Designing a nanobody against an EthD domain-containing protein

The target is an EthD domain-containing protein from Sphingomonadales: MKVMILLKRKAGMSHADFVDHYENSHVVLAHRYLGHLFVDYRRNYPLPVLEQVGEEPNPAVADSPFDAITEIWLEDHAAWLEMQRIIADPVIGKIFMDDEEHFLDRPSLRIFPCHEVHSQAERAS

The starting nanobody, numbered sequentially along its chain, is: QVQLVESGGGLVQPGRSLRLSCAASGYYVFIMEMAWYRQAPGKQRELVASIDSIGYTDYADSVKGRFTISRDNGKNTVYLQMNSLKPEDTAVYYCNVADSDYWGQGTQVTVSS

Backbone model:
Amino acid sequence: MKVMILLKRKAGMSHADFVDHYENSHVVLAHRYLGHLFVDYRRNYPLPVLEQVGEEPNPAVADSPFDAITEIWLEDHAAWLEMQRIIADPVIGKIFMDDEEHFLDRPSLRIFPCHEVHSQAERAS
Amino acid sequence: QVQLVESGGGLVQPGRSLRLSCAASGYYVFIMEMAWYRQAPGKQRELVASIDSIGYTDYADSVKGRFTISRDNGKNTVYLQMNSLKPEDTAVYYCNVADSDYWGQGTQVTVSS
């Protein structure tokens, strides 16, 4: 089971400071309390966005609407439920909440449980 | 911290319906599984129905076809529509998030003639 998370930095914070806090504080907490559930854990910091403008291909370079796109792979739905149970603990939940207040725009946070389709799985048959 | 407020219980005659509501608040509640449990006097609390954040549901055998769990993610609210109520459904009904140790006060359902 895959989960995608879209994150935007707190107002008044630089992107570089966001990345620093994520990698050196939040990721440490995630590994400590949730790492036993992760099959894989990846943070993607988008490069300047390439977009088509108008009807013709016209690649534009612009700031990404999000500062990070995080990917978490969990063994199954049971691991997803266990992650929720851990976060629901008042001590652990507060640790995550307090850390996120340092670097996230929490109202813009988006969490997507995904049905992932992978090309190599198609080639194996 | 998660907080839960159940409502909608009451005294009803057998064969009637009730709709329970549970308003939840707290950190990350919007991604959490929500469930209804019930506890009759002198018995253990038992799962009645559950619904996850993406809409998968599960039901106890004793309530299948009579009870329906539903969820409004915009309000962090879970509902239990209880149809064809029986005296055996008499209990205090509790909601829960993420199979946690956090419980509200519950709402009493009494099915009696």

All structures and changes in binding here are computed predictions, and none has been checked by measurement.

1. Problem: Would the p.Phe30Ile variant be expected to outcompete the starting nanobody? Solution: No, plausibly it would lose heavily. Binder Phe30, in the CDR1 loop, rests against target Ile111, and with isoleucine no convincing complex emerges. Both side chains are hydrophobic, so the ring's shape or reach probably matters. The starting sequence remains the working design.

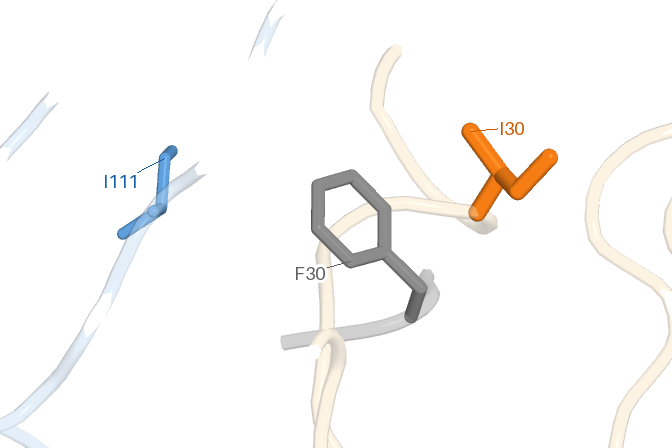
The p.Phe30Ile swap beside target Ile111, with the old side chain gray, the new one orange and target residues blue. Throughout, dashed lines are the polar contacts of just the one model drawn; only those that persist from model to model count as bonds in the text.

2. Problem: Is predicted binding preserved, improved or reduced following p.Tyr28Gly, p.Ile31Phe, p.Glu33Leu and p.Asp101Asn? Solution: Greatly reduced, and the binder cannot be placed reliably. Glycine removes the CDR1 side chain that meets target Ile87, Glu100, Leu109 and Ile111 and may loosen the loop, although any of the four swaps could contribute.

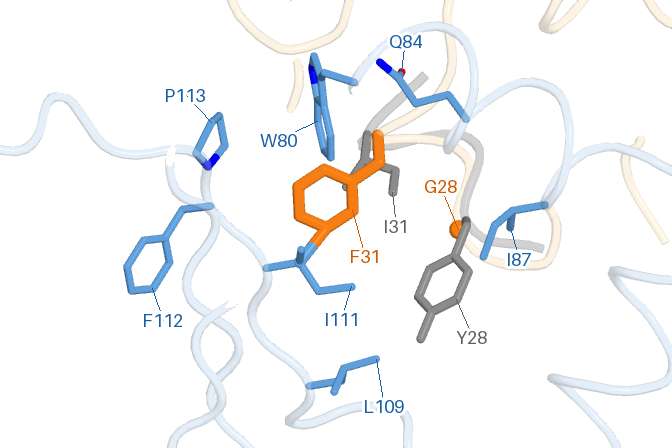
The p.Ile31Phe and p.Tyr28Gly swaps near target Trp80, Gln84, Ile87 and Ile111.

3. Problem: Tighter or looser predicted binding after p.Tyr28Leu? Solution: Tighter. Binder Leu28 keeps the contacts with target Ile87 and Ile111 while giving up Leu109 and the hydrogen bond to Glu100. Binder Tyr27 also gains contact with target Ile87. A smaller aliphatic group may let CDR1 settle more comfortably against these isoleucines. This becomes the working design.

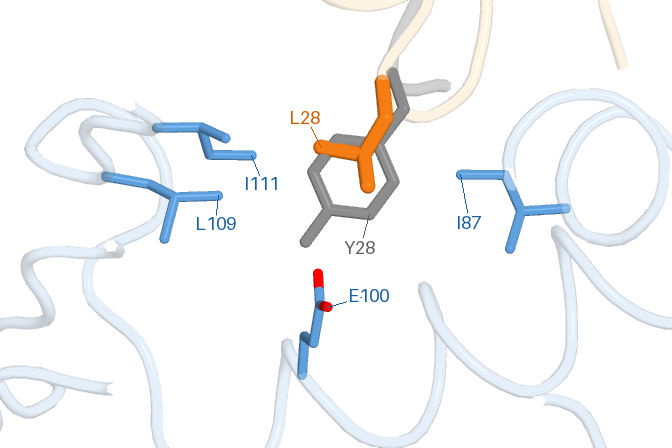
The p.Tyr28Leu swap among target Ile87, Glu100, Leu109 and Ile111.

4. Problem: Would the p.Ile31Phe variant outcompete the working design? Solution: No, it is predicted to lose by a wide margin. The new CDR1 ring keeps target Trp80 and Ile111 and adds Ile87, but the backbone hydrogen bond to target Gln84 disappears, and binder Phe30 leaves target Ile111. In this sequence context, the extra bulk seems to displace the loop.

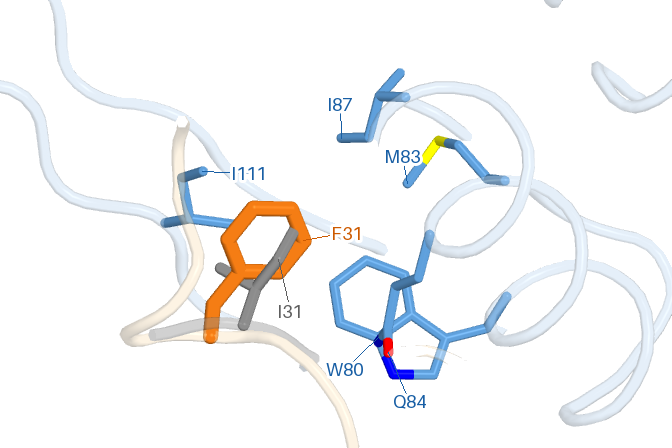
The p.Ile31Phe swap with target Trp80, Gln84, Ile87 and Ile111.

5. Problem: Is modelled binding preserved, improved or reduced following p.Leu28Ile? Solution: Sharply reduced. Both isomers touch target Ile87 and Ile111, so the contacts do not explain the loss. Isoleucine branches closer to the backbone, which might suit this loop's conformation poorly.

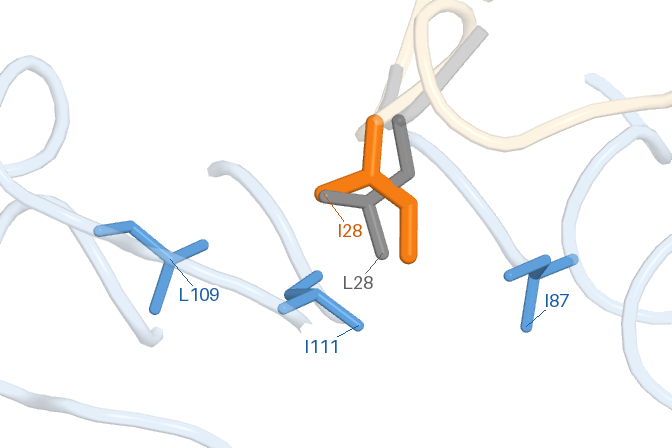
The p.Leu28Ile swap beside target Ile87, Leu109 and Ile111.

6. Problem: Should we expect tighter or looser binding after p.Tyr27Trp, p.Met32Ala, p.Glu33Tyr and p.Ser53Trp? Solution: Much looser, with no dependable bound arrangement. Tryptophan may crowd the site of binder Tyr27, by target Phe96, Met97 and Glu100, while alanine removes most of a side chain lying against target Gln84, Ile87 and Ala88. The individual effects cannot be separated.

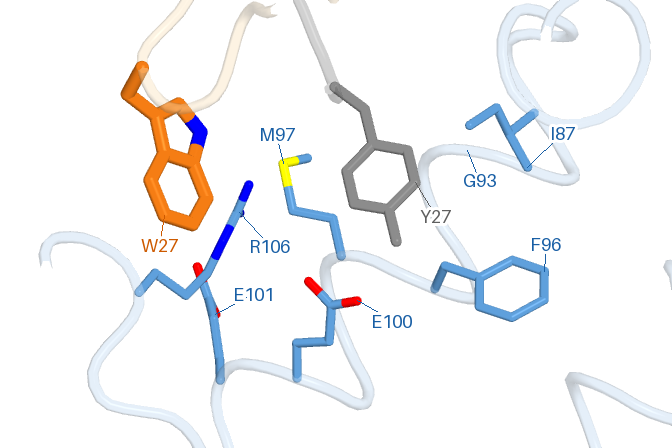
The p.Tyr27Trp swap, laid onto the earlier design's pose, near target Phe96, Met97 and Glu100.

7. Problem: Would a variant with p.Tyr27Val, p.Leu28Glu, p.Asp52Asn and p.Ser53Tyr outcompete the working design? Solution: No, it is expected to fall far behind, and its position on the target is uncertain. Valine cannot make the side-chain hydrogen bond to target Glu100, and glutamate brings charge toward the nonpolar target Ile87 and Ile111. The two CDR2 positions have little contact to lose, making CDR1 the likelier cause.

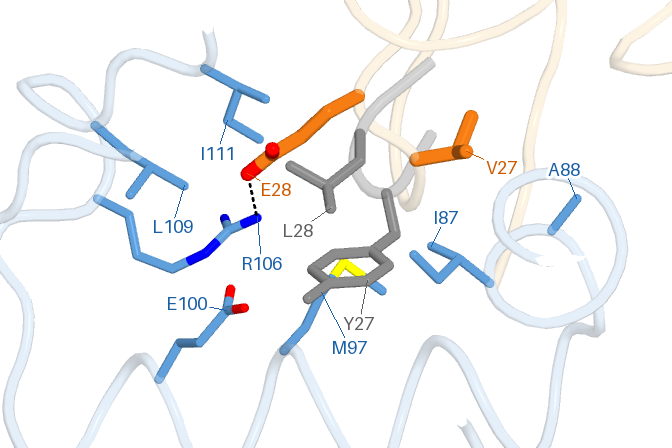
The p.Tyr27Val and p.Leu28Glu swaps near target Ile87, Met97, Glu100 and Ile111.

8. Problem: Is computed binding preserved, improved or reduced following p.Leu28Lys, p.Ile31Leu, p.Met32Phe and p.Ile54Leu? Solution: Strongly reduced, without a credible complex to inspect. Burying lysine against target Ile87 and Ile111 would probably be costly, and reshaping binder positions 31 and 32 could also disturb the fit around target Gln84.

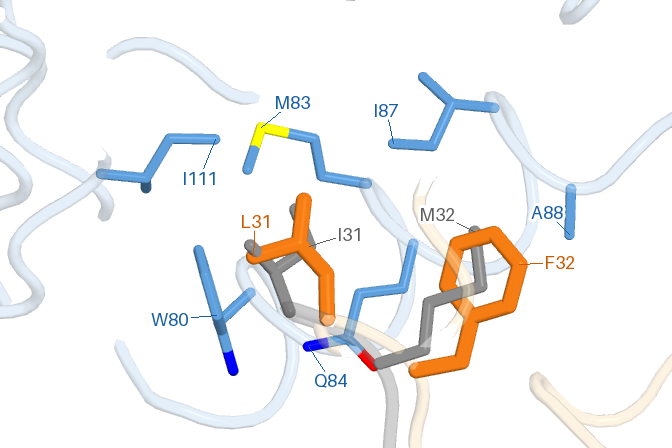
The p.Ile31Leu and p.Met32Phe swaps with target Trp80, Gln84, Ile87 and Ala88.

9. Problem: Tighter or looser modelled binding after p.Tyr27Arg and p.Ala98Ser? Solution: Far looser, and no clear binding mode appears. Arginine could in principle pair with target Glu100, but it sacrifices the ring lying against target Phe96 and Met97. Serine adds polarity where binder Ala98, in CDR3, meets target Gln84. Either could be responsible.

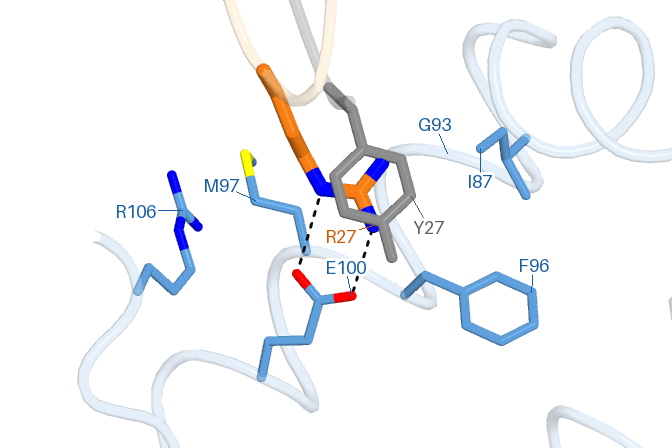
The p.Tyr27Arg swap among target Phe96, Met97, Glu100 and Arg106.

10. Problem: Would the p.Met32Asn variant be predicted to outcompete the working design? Solution: No, plausibly it would lose badly. Binder Met32 spreads across target Gln84, Ile87 and Ala88, and this swap alone leaves the docking unresolved. Short, polar asparagine probably cannot cover that helical surface as flexible, nonpolar methionine does.

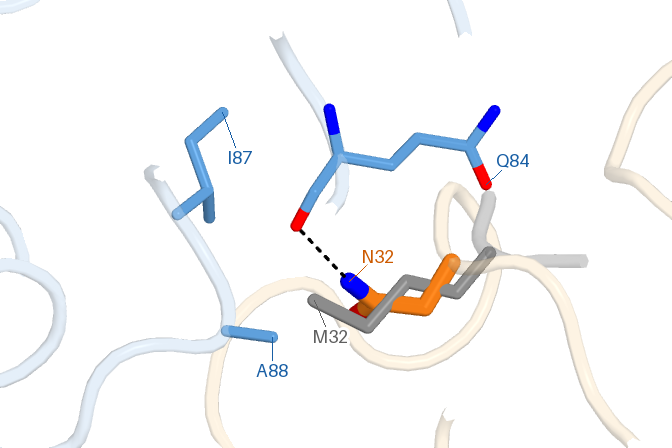
The p.Met32Asn swap beside target Gln84, Ile87 and Ala88.

11. Problem: Is predicted binding preserved, improved or reduced following p.Ile31Phe, p.Met32Phe, p.Glu33Leu and p.Asp101Glu? Solution: Greatly reduced. Binder positions 32 and 33 keep their partners, but position 31 loses target Trp80 and its backbone bond to target Gln84. Binder Tyr27 and Leu28 both leave target Ile87, and Tyr27 also leaves target Phe96. A hydrogen bond gained between binder Asp52 and target His77 apparently cannot offset this loosening of CDR1.

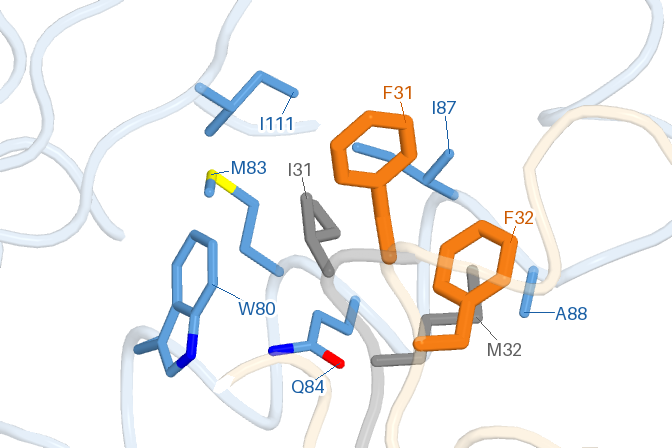
The p.Ile31Phe and p.Met32Phe swaps near target Trp80, Gln84, Ile87 and Ile111.

12. Problem: Tighter or looser computed binding after p.Tyr27His and p.Ile54Leu? Solution: Tighter. Binder His27 covers less surface but retains target Phe96, Met97 and the hydrogen bond to Glu100. In CDR2, Leu54 sits against target Pro113, which isoleucine only grazes. Binder Gln1 gains a hydrogen bond to the target Pro90 backbone and contacts with target Lys94 and Met97, though binder Leu28 loses target Ile111. Either swap may drive the gain, and both enter the working design.

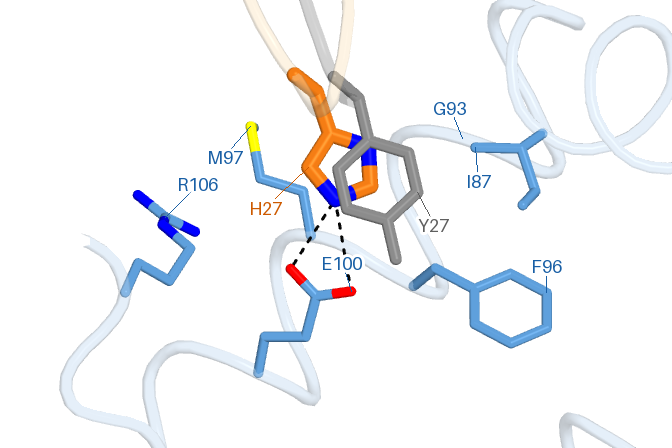
The p.Tyr27His swap with target Phe96, Met97 and Glu100.

13. Problem: Would a variant with p.His27Leu and p.Ser100Phe outcompete the working design? Solution: No, it is predicted to be much weaker and has no trustworthy placement. Leucine cannot reproduce histidine's hydrogen bond to target Glu100, and phenylalanine may be too large where binder Ser100, in CDR3, meets target Ala88.

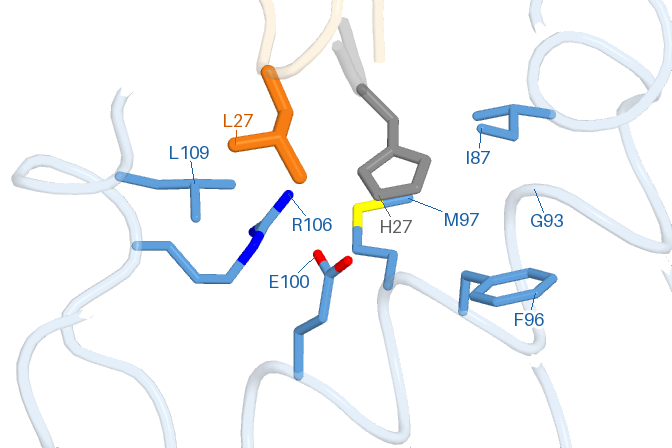
The p.His27Leu swap near target Phe96, Met97 and Glu100.

14. Problem: Is modelled binding preserved, improved or reduced following p.Glu33Gln, p.Ser53Asp, p.Asp99Glu and p.Ser100Asn? Solution: Severely reduced. Binder Asp53 gains a hydrogen bond to target Trp80, and binder Val2 and Leu28 pick up target Ala88 and Ile111, respectively. However, binder Gln1 loses its hold on target Pro90 and Lys94, and binder His27 leaves target Phe96. These distant losses may outweigh the gains.

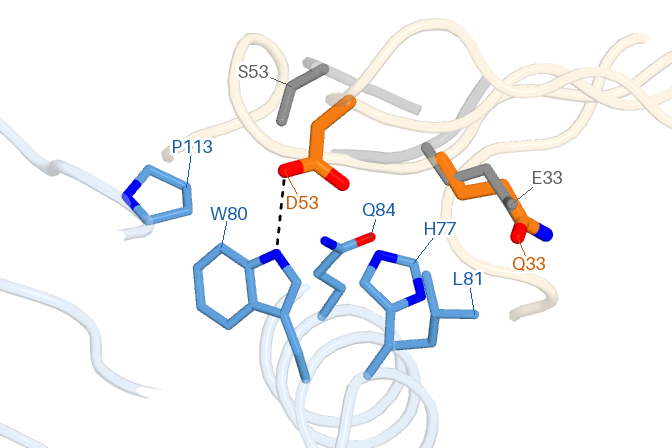
The p.Glu33Gln and p.Ser53Asp swaps with target His77, Trp80, Leu81 and Gln84.

15. Problem: Should we expect tighter or looser binding after p.Phe30Tyr, p.Glu33Val, p.Asp99Glu and p.Tyr102Phe? Solution: Much looser. Binder Tyr30 only brushes target Leu109 and Ile111, perhaps because its hydroxyl suits that nonpolar patch poorly. The other swapped positions largely keep their contacts. Binder His27 gains a hydrogen bond to target Arg106 but loses its packing against target Phe96 and Glu100.

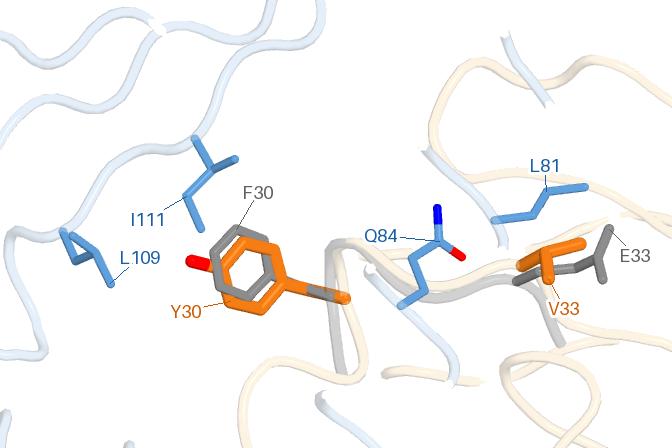
The p.Glu33Val and p.Phe30Tyr swaps near target Leu81, Gln84, Leu109 and Ile111.

16. Problem: Would a variant with p.Ile31Val, p.Met32Leu, p.Ser100Phe and p.Tyr102Val outcompete the working design? Solution: No, a large loss is predicted, with no well-defined complex. The shorter CDR1 side chains may fit poorly around target Trp80 and Gln84, while CDR3 adds bulk by target Ala88 and loses the ring against target Pro90. No single swap can be blamed.

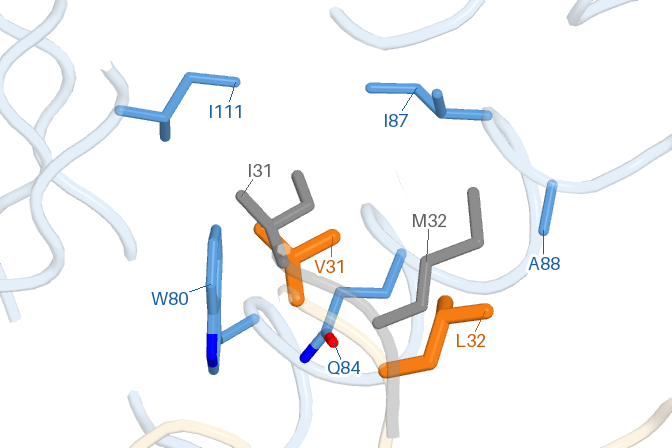
The p.Ile31Val and p.Met32Leu swaps beside target Trp80, Gln84, Ile87 and Ala88.

17. Problem: Is predicted binding preserved, improved or reduced following p.Ile31Phe, p.Tyr56Trp, p.Thr57Ile and p.Asp101Glu? Solution: Improved. This time binder Phe31 keeps the backbone bond to target Gln84 and lies against it, as well as against target Trp80 and Ile111. In CDR2, the larger Trp56 reaches target His77, while binder Ile57 makes no lasting contact. The longer binder Glu101 reaches target Pro90, though it remains near the like-charged target Asp89. The added packing plausibly helps, and all four swaps join the working design.

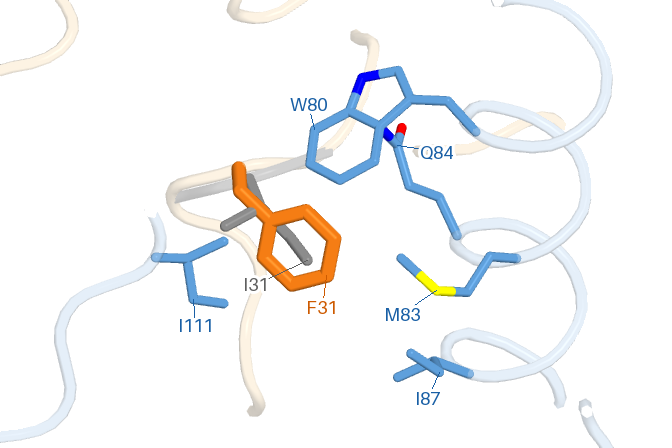
The p.Ile31Phe swap among target Trp80, Met83, Gln84 and Ile111.

18. Problem: Tighter or looser predicted binding after the reversal p.Phe31Ile? Solution: Neither, really. Isoleucine retains target Trp80, Ile111 and the backbone bond to Gln84. The preceding gain therefore probably comes from among the other three swaps. Phenylalanine is costly in variant 4 yet tolerated here, so its effect appears to depend on context. The working design keeps Phe31.

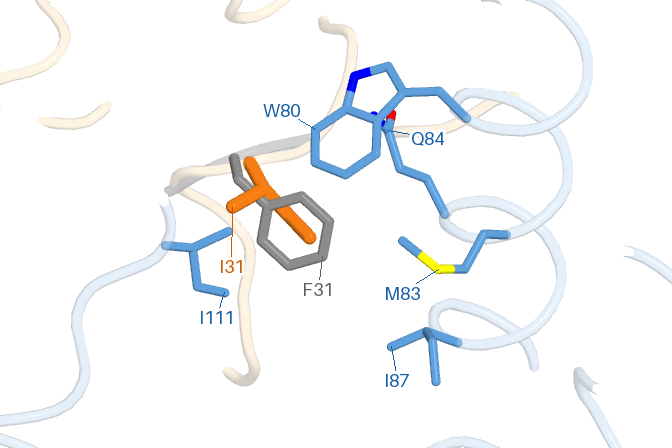
The p.Phe31Ile swap among target Trp80, Met83, Gln84 and Ile111.

19. Problem: Would a variant with p.Leu28Phe, p.Ala98Glu, p.Glu101Gly and p.Tyr102Leu outcompete the working design? Solution: No, it is expected to lose heavily, and its bound orientation is unclear. Phenylalanine may crowd target Ile87, glutamate puts bulk and charge against target Gln84, and the other two swaps remove or reshape side chains touching target Pro90. Their separate contributions are unknown.

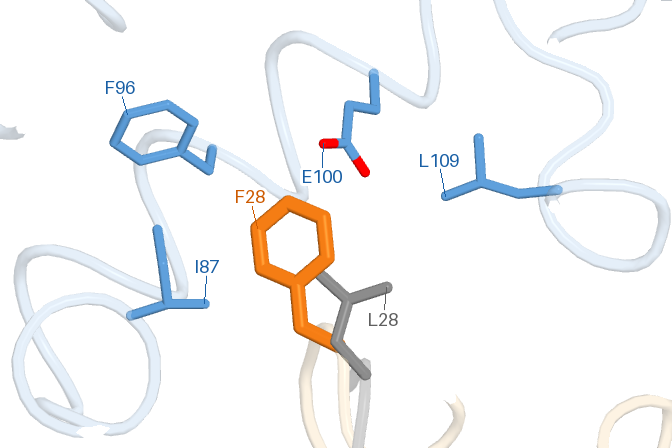
The p.Leu28Phe swap near target Ile87, Phe96, Glu100 and Leu109.

The best design is variant 17, which carries p.Tyr27His, p.Tyr28Leu, p.Ile31Phe, p.Ile54Leu, p.Tyr56Trp, p.Thr57Ile and p.Asp101Glu. Its interface is modelled with confidence, and it is predicted to bind far better than the starting nanobody.

Its sequence is: QVQLVESGGGLVQPGRSLRLSCAASGHLVFFMEMAWYRQAPGKQRELVASIDSLGWIDYADSVKGRFTISRDNGKNTVYLQMNSLKPEDTAVYYCNVADSEYWGQGTQVTVSS

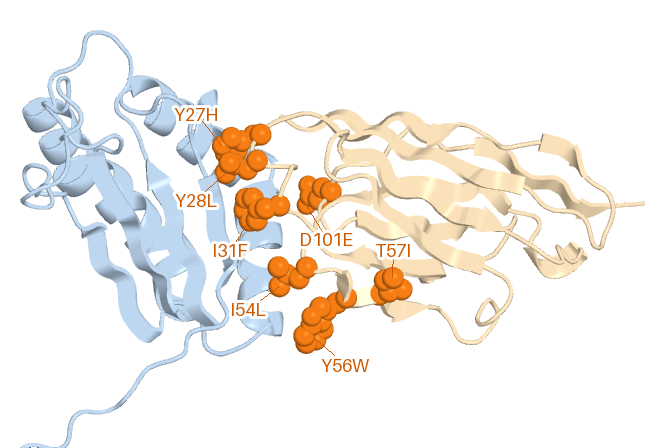
The whole final complex, with the target pale blue, the binder pale orange and side chains that differ from the start as orange spheres.

What, then, does this target want from a binder? The predictions favor an interface carried by CDR1, with closely fitted hydrophobic side chains. They favor binder Leu28 against target Ile87, binder Phe30 against target Ile111, and binder Met32 across target Gln84, Ile87 and Ala88, each supported by a single swap. Binder position 31 can present isoleucine or phenylalanine to target Trp80 and Ile111, apparently provided its backbone still bonds to target Gln84, as that of binder Glu33 also does. At binder position 27, the favored designs have a ring that hydrogen-bonds to target Glu100 while touching target Phe96 and Met97.

Around this core, the evidence comes from combined swaps and is less certain. The predictions favor nonpolar surface in CDR2, with Leu54 on target Pro113 and Trp56 on target His77. In CDR3 they favor small residues at 98 and 100, with Glu101 and Tyr102 against target Pro90, whose backbone also bonds to the binder's framework Gln1.

The predictions argue against isoleucine at binder position 28 or 30 and asparagine at 32 and, more tentatively, against charge at 28 or bulk at 98 and 100. They also discourage gaining a contact at the cost of the existing CDR1 fit, since even variants with a new hydrogen bond fare poorly when that loop loses its packing.